Substitutions in a minibinder directed at ribose 5-phosphate isomerase A

Target, ribose 5-phosphate isomerase A from Bacillaceae: MAKELGNPLISFSEIESIVIAIDGADEVNLELELIKGDDGALLREKIIARAAKKFIVIADSSKRVEKLGAFRLPVEVIPFGYEMTVKHIRAIGLVPEIRLNRENPFITENGNYIFGCEISEHVQPERLERMLNVIPGVVENGLFIGMTDLVITLNLEKMLSC

Starting minibinder, 79 residues: MEFSPIWILIFQDKKTGEYKVEAGLNNVDDDDVDEAIEEYEKAGFKPLLLFKGEAMYSKENSEAALEALEKLVEILEEL

Predicted starting complex, target first:
């Protein structure tokens, strides 16, 4: 289980540095690029990961893929003007679908929507990550590029105690 | 890109109930795991869980990756 990010009772202005951050991932490829955001916390996760001196990912082996995109890419979008923002997301070749919580839009802890996006197989992850983040109304996306220092894939081999 | 076999063992101190974590990189043979278990049992620890897998890191960052693994073990022991 990924460790809970930061102590929310301590502001970042009181922390000089984050030595190590540990998290999970929805997908990991051979270049240590990730898709994250199934839990709806991708913005905070990316802020912490970028701030840390070392970023470690722990995941079960089923999360390792050769090509990112079987898991729909989460994109966090502010509610204001989201209809136009979604049109721009489509225009770069993605297929966005709003995430629901039962019958209503899922709302992140930051007050935003999540759109799950099918990825075109012709777009490279690094380029796509940048193209998304320049769209007005996009807060962040689930592609974690060039941030991961170590990935450990693990499976429970056995319980040893009687 | 480097792919190193890894194992993680979780033990519990029989007297205090505190957890101890041991990890091995590149030595994932059953003999290495059995030796770690025997050593810790002699020291009063009860083996609980064994995880196996792979550590993936860039070759130019291998020292940094090992340092990060050591920190991970310390963090896991604070369960």
């Amino acid at each position: 289980m990924a460790k809970e990010l930061g102590n929310p009772l301590i502001s970042f202005s009181e922390i000089e540095s984050i030595v190590i951050a540990i998290d999970g991932a929805d997908e990991v490829n051979l270049e240590l690029e990730l898709i994250k955001g199934d839990d709806g916390a991708l913005l905070r996760e990316k802020i912490i990961a970028r701030a840390a001196k070392k970023f470690i990912v722990i995941a079960d082996s089923s999360k390792r893929v050769e090509k990112l995109g079987a898991f729909r890419l989460p994109v966090e979008v502010i509610p204001f003007g989201y209809e136009m923002t979604v049109k721009h997301i489509r225009a770069i070749g993605l297929v966005p679908e709003i995430r629901l919580n039962r019958e209503n839009p899922f709302i992140t802890e930051n007050g935003n929507y999540i759109f799950g996006c099918e990825i075109s197989e012709h777009v490279q992850p690094e380029r796509l990550e940048r193209m998304l983040n320049v769209i007005p109304g996009v807060v962040e996306n689930g592609l974690f590029i060039g941030m991961t220092d170590l990935v450990i894939t693990l499976n429970l081999e056995k319980m040893l105690s009687c | 890109m480097e792919f190193s076999p890894i194992w993680i063992l979780i033990f519990q101190d029989k007297k205090t109930g505190e957890y101890k974590v041991e990890a091995g990189l590149n030595n994932v043979d059953d003999d290495d795991v059995d030796e770690a278990i025997e050593e810790y049992e002699k020291a009063g620890f009860k083996p609980l869980l064994l995880f196996k897998g792979e550590a993936m890191y860039s070759k130019e960052n291998s020292e940094a990756a090992l340092e990060a693994l050591e920190k991970l073990v310390e963090i896991l022991e604070e369960l």

The site centered on a largely hydrophobic target strand, Leu150 to Met159, which paired with the binder's third strand through backbone hydrogen bonds. Alongside it, the binder's second helix lay against target Ile20, Ile22, Ile56 and Ile58, while target Leu32, Lys54 and Arg64 bordered the interface. All structures and outcomes described here were computed, and none was tested experimentally. Each design was compared with its parent, the best design up to that point.

The first design combined L49I and F51I in the third strand. Binder Leu49 had packed against target Leu156 and Met159, and Phe51 against target Leu154, Asn155 and Leu156. As a result of the pair, predicted affinity decreased. Ile49 only grazed target Met159 and Leu160, Ile51 retained just Leu154, and binder Pro47 and Leu50 lost their backbone hydrogen bonds to the target. The β-branched side chains may have lacked the reach to hold the strands together, although their separate effects were unresolved.

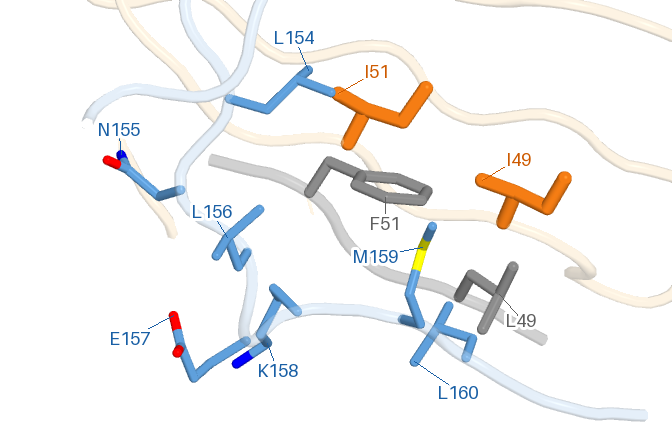
L49I and F51I beside target Leu154 to Leu160, with old side chains in gray, new ones in orange and target residues in blue. In every panel, a dashed line is a polar contact in that particular model; some don't hold up in repeat predictions, and the text doesn't count them.

K71L replaced a lysine of the second helix that rested on target Ile20. The variant's predicted affinity probably stayed level with the parent's. Leu71 kept that contact and binder Ile75 joined it, suggesting that the aliphatic stem of lysine already served as well as leucine. The backbone hydrogen bond from binder Pro47 to target Ser161 was lost.

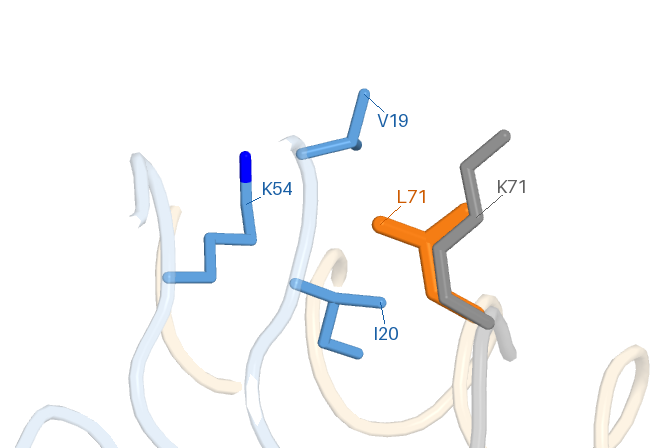
K71L near target Val19, Ile20 and Lys54.

E54Q neutralized a third-strand glutamate that formed a salt bridge with target Arg64 and a backbone hydrogen bond with target Thr153. Introducing it was predicted to leave binding intact. Gln54 kept the backbone bond and hydrogen-bonded to Arg64, so the charge itself appeared dispensable.

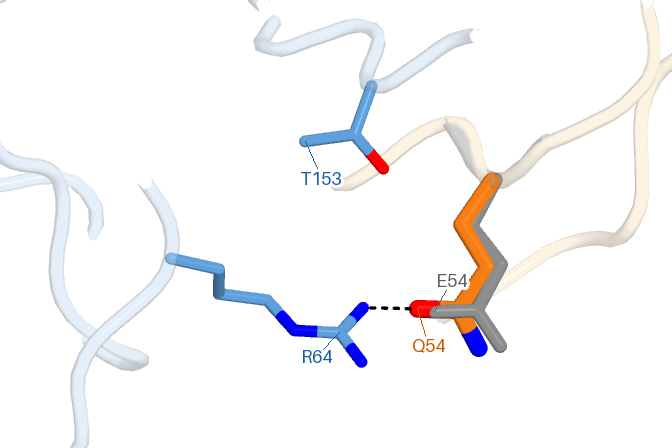
E54Q with target Arg64 and Thr153.

L48Y altered a third-strand residue that bonded to target Leu160 through its backbone. The change seemed to do nothing to modelled binding. Tyr48 preserved that bond, and its ring found no packing partner on the target, which probably explained the indifference.

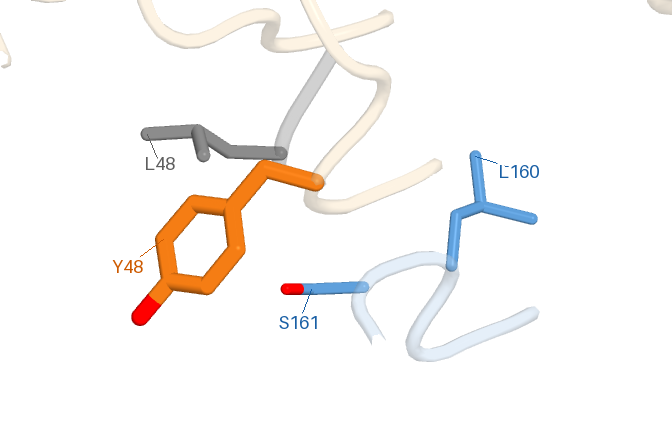
L48Y beside target Leu160 and Ser161.

In the second helix, L72M exchanged a leucine that packed against target Ile22 and Ile58. Computed affinity held after this substitution. Met72 kept these contacts and also reached target Ile152, but its greater flexibility may have offset the extra packing.

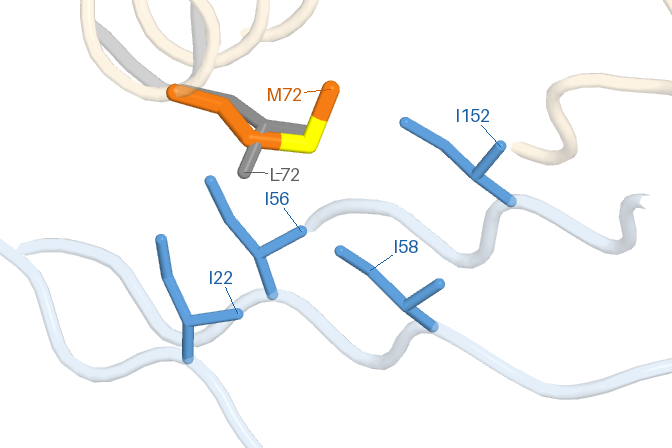
L72M among target Ile22, Ile56, Ile58 and Ile152.

K46S shortened a third-strand lysine that only brushed target Ser161. The variant's expected affinity probably remained near the parent's. Ser46 made no persistent target contact, consistent with a position that contributed little.

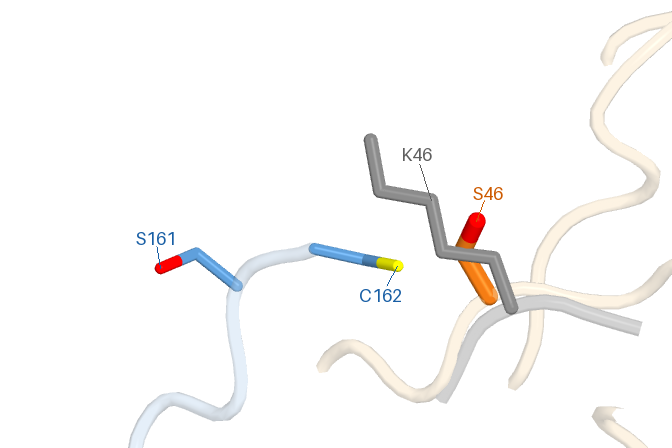
K46S near target Ser161 and Cys162.

A64E placed an acid in the second helix, where alanine had lightly touched target Lys54. Introducing it left predicted binding about the same. Glu64 formed a salt bridge with Lys54, but such pairs at the edge of an interface often barely repay the cost of shedding water. The design was not kept, so the starting sequence remained the parent.

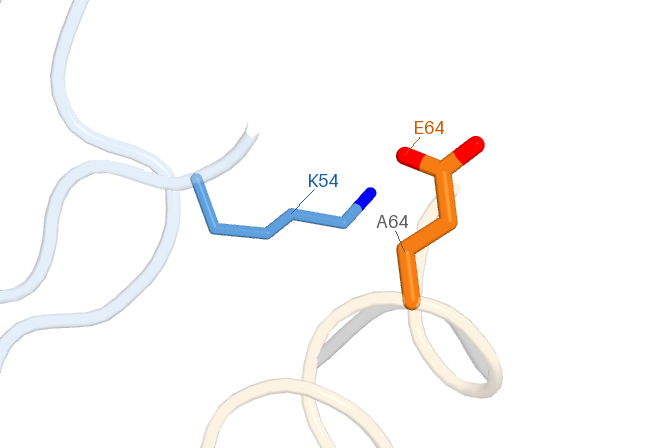
A64E facing target Lys54.

D29S and A65I were made together. Binder Asp29 lay in a loop without persistent target contact, and Ala65, in the second helix, grazed target Leu150. The changes seemed to help predicted binding, and this design became the parent. Ser29 likewise stayed clear of the target, whereas Ile65 packed against Leu150. Elsewhere, binder Ile6 reached target Leu154, binder Asp30 formed a salt bridge with target Lys158, and binder Asn61 hydrogen-bonded to target Lys54, while binder Lys71 left target Ile20. Better burial of Leu150 was a plausible cause, but neither substitution was tested alone.

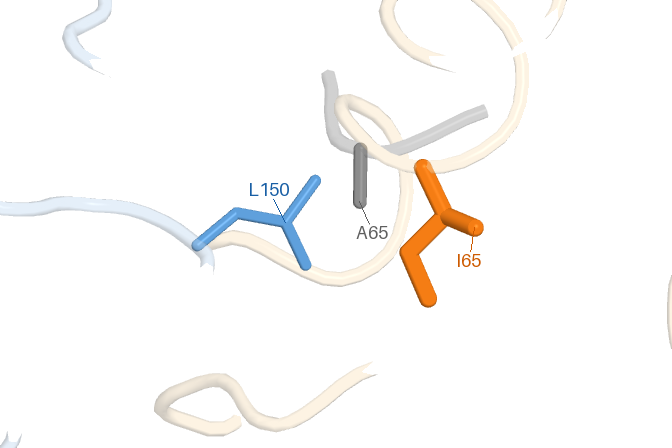
A65I at target Leu150, with the earlier binder superimposed on the new pose.

L48F was next paired with L49I. Binder Leu48 had provided the backbone bond to target Leu160, and Leu49 the packing against target Leu156 and Met159. With these substitutions, computed affinity fell. Phe48 lost the backbone bond, both new residues touched the target only lightly, and the salt bridge from binder Asp30 disappeared. Because tyrosine had been tolerated at position 48 and L49I appeared in both weakened designs, isoleucine was the likelier cause, though it was never isolated.

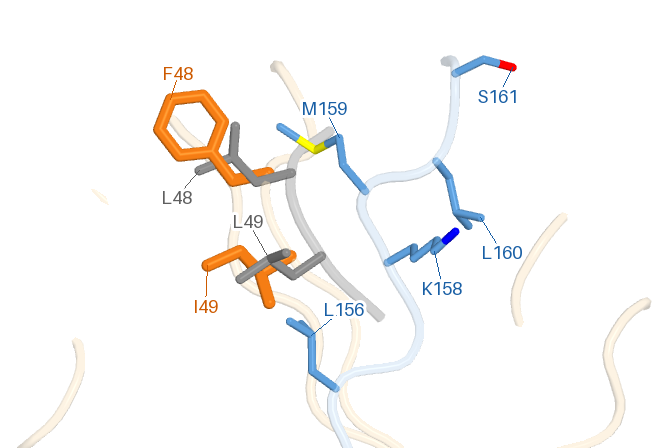
L48F and L49I beside target Leu156 and Lys158 to Ser161.

E54N revisited the binder glutamate paired with target Arg64. The variant's predicted affinity probably sank below the parent's. Asn54 kept the backbone bond to target Thr153 but no longer engaged Arg64, and binder Asp30 again lost its salt bridge. Glutamine, also neutral but one methylene longer, had been tolerated in the earlier parent, so reach appeared to matter more than charge.

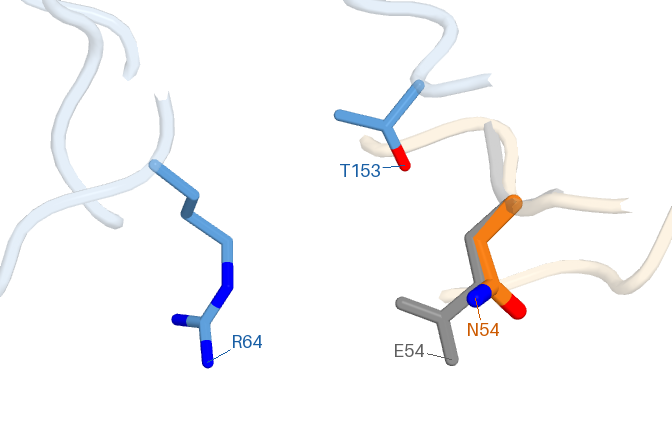
E54N with target Arg64 and Thr153.

F51K put a lysine in place of the binder ring that covered target Leu154, Asn155 and Leu156. Introducing it was predicted to lower binding sharply. The complex could not be modelled with confidence, so no new contacts could be assigned. A flexible, charged side chain was presumably a poor cover for the target leucines.

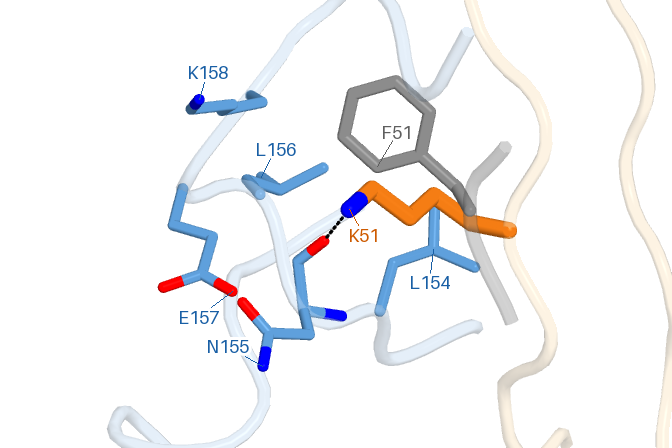
F51K near target Leu154 to Lys158.

F51T replaced the same ring with a small polar residue. The change seemed to hurt predicted binding severely, and again no reliable arrangement emerged. Since threonine is uncharged, the common defect at this position was probably the loss of a broad hydrophobic surface, which also fitted the reduced packing of isoleucine.

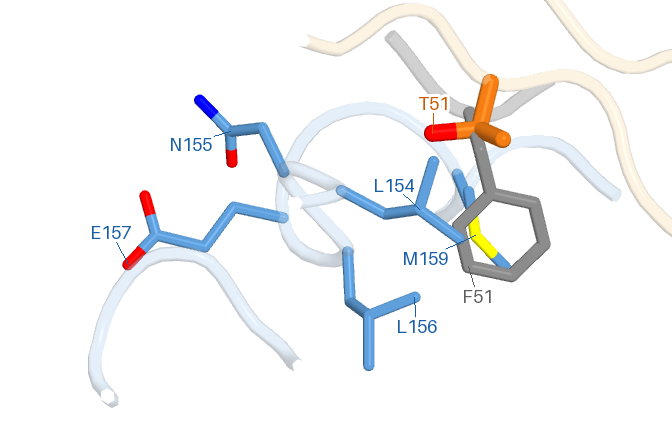
F51T near target Leu154 to Glu157 and Met159.

A55V enlarged a third-strand alanine that skimmed target Leu150, Val151 and Ile152. As a result, modelled affinity increased, and the substitution was carried forward. Val55 packed against Leu150 and Ile152. Its added methyl groups probably filled space between these side chains, and valine's preference for strands may also have contributed.

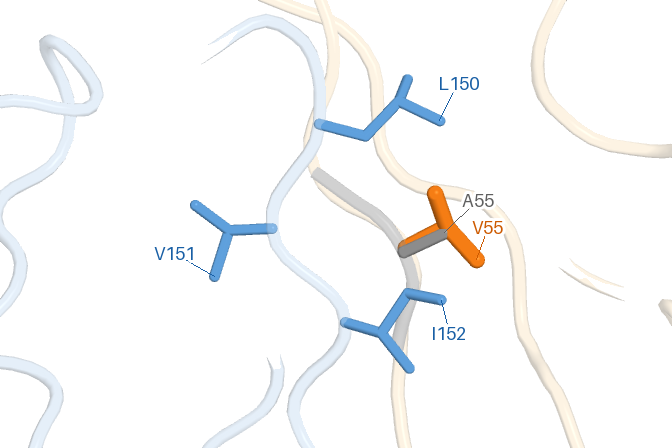
A55V against target Leu150, Val151 and Ile152.

P47Q and G53K were combined in the third strand, where binder Pro47 packed against target Leu160 and Gly53 lay just within reach of target Thr153 and Leu154. The variant's predicted affinity probably dropped far below the parent's. No dependable model of the complex was obtained. Glutamine may have given up hydrophobic packing, or lysine may have crowded the paired strands, but the two effects could not be separated.

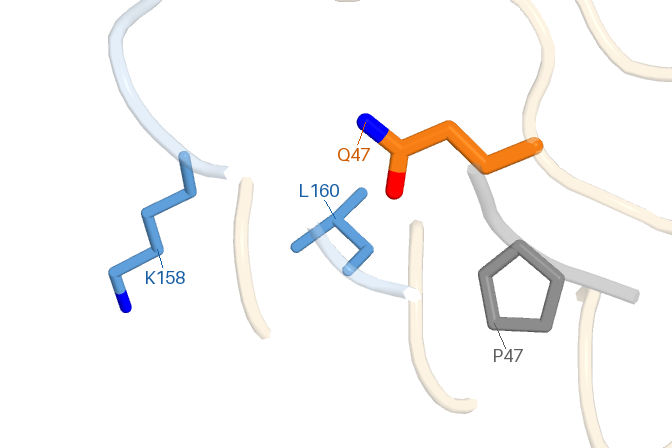
P47Q near target Lys158 and Leu160, with the variant superimposed on the parent's pose.

S58P changed a loop serine, just after the third strand, that had no lasting target contact. Introducing it was predicted to raise binding, and it was retained. Pro58 packed against target Leu32, and binder Ala68 gained contact with target Leu150, although binder Met56 no longer packed on target Arg64 and binder Asn61 lost its bond to target Lys54. Proline probably supplied a nonpolar surface while stiffening the loop.

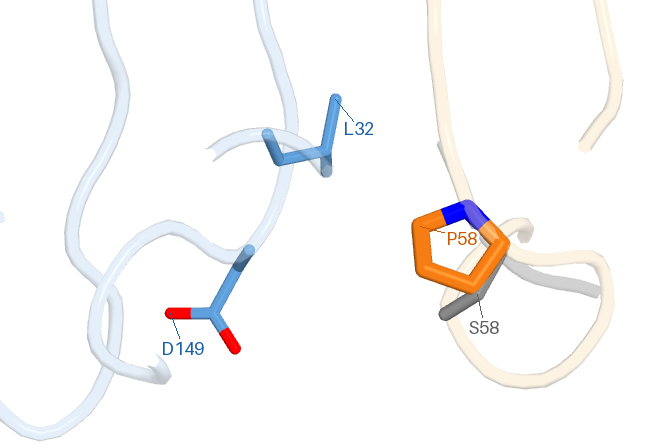
S58P near target Leu32 and Asp149.

The best design carried D29S, A55V, S58P and A65I. Its interface was modelled with confidence, and its predicted binding was far better than that of the starting design.

Final sequence: MEFSPIWILIFQDKKTGEYKVEAGLNNVSDDDVDEAIEEYEKAGFKPLLLFKGEVMYPKENSEAILEALEKLVEILEEL

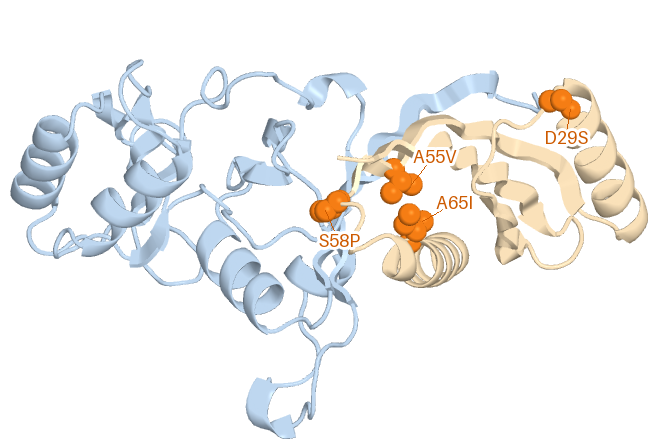
The final complex, with the target in pale blue, the binder in pale orange and side chains that differ from the start as orange spheres.

Overall, the predictions favored a binder strand paired along target Val151 to Leu160 and supported by well-fitted hydrophobic side chains. On the binder, these were a large aromatic residue at position 51 over target Leu154 and Leu156, probably leucine at 49, valine at 55 against target Leu150 and Ile152, and proline at 58 against target Leu32. Isoleucine at 65 was favored in combination with Ser29. Position 54 needed a polar side chain long enough to reach target Arg64, either glutamate or glutamine, whereas the substitutions tried singly at 46, 48, 64, 71 and 72 made little difference. The predictions argued against small polar or charged residues at 51, shortening residue 54, either combination containing Ile49, and replacing Pro47 and Gly53 together with glutamine and lysine.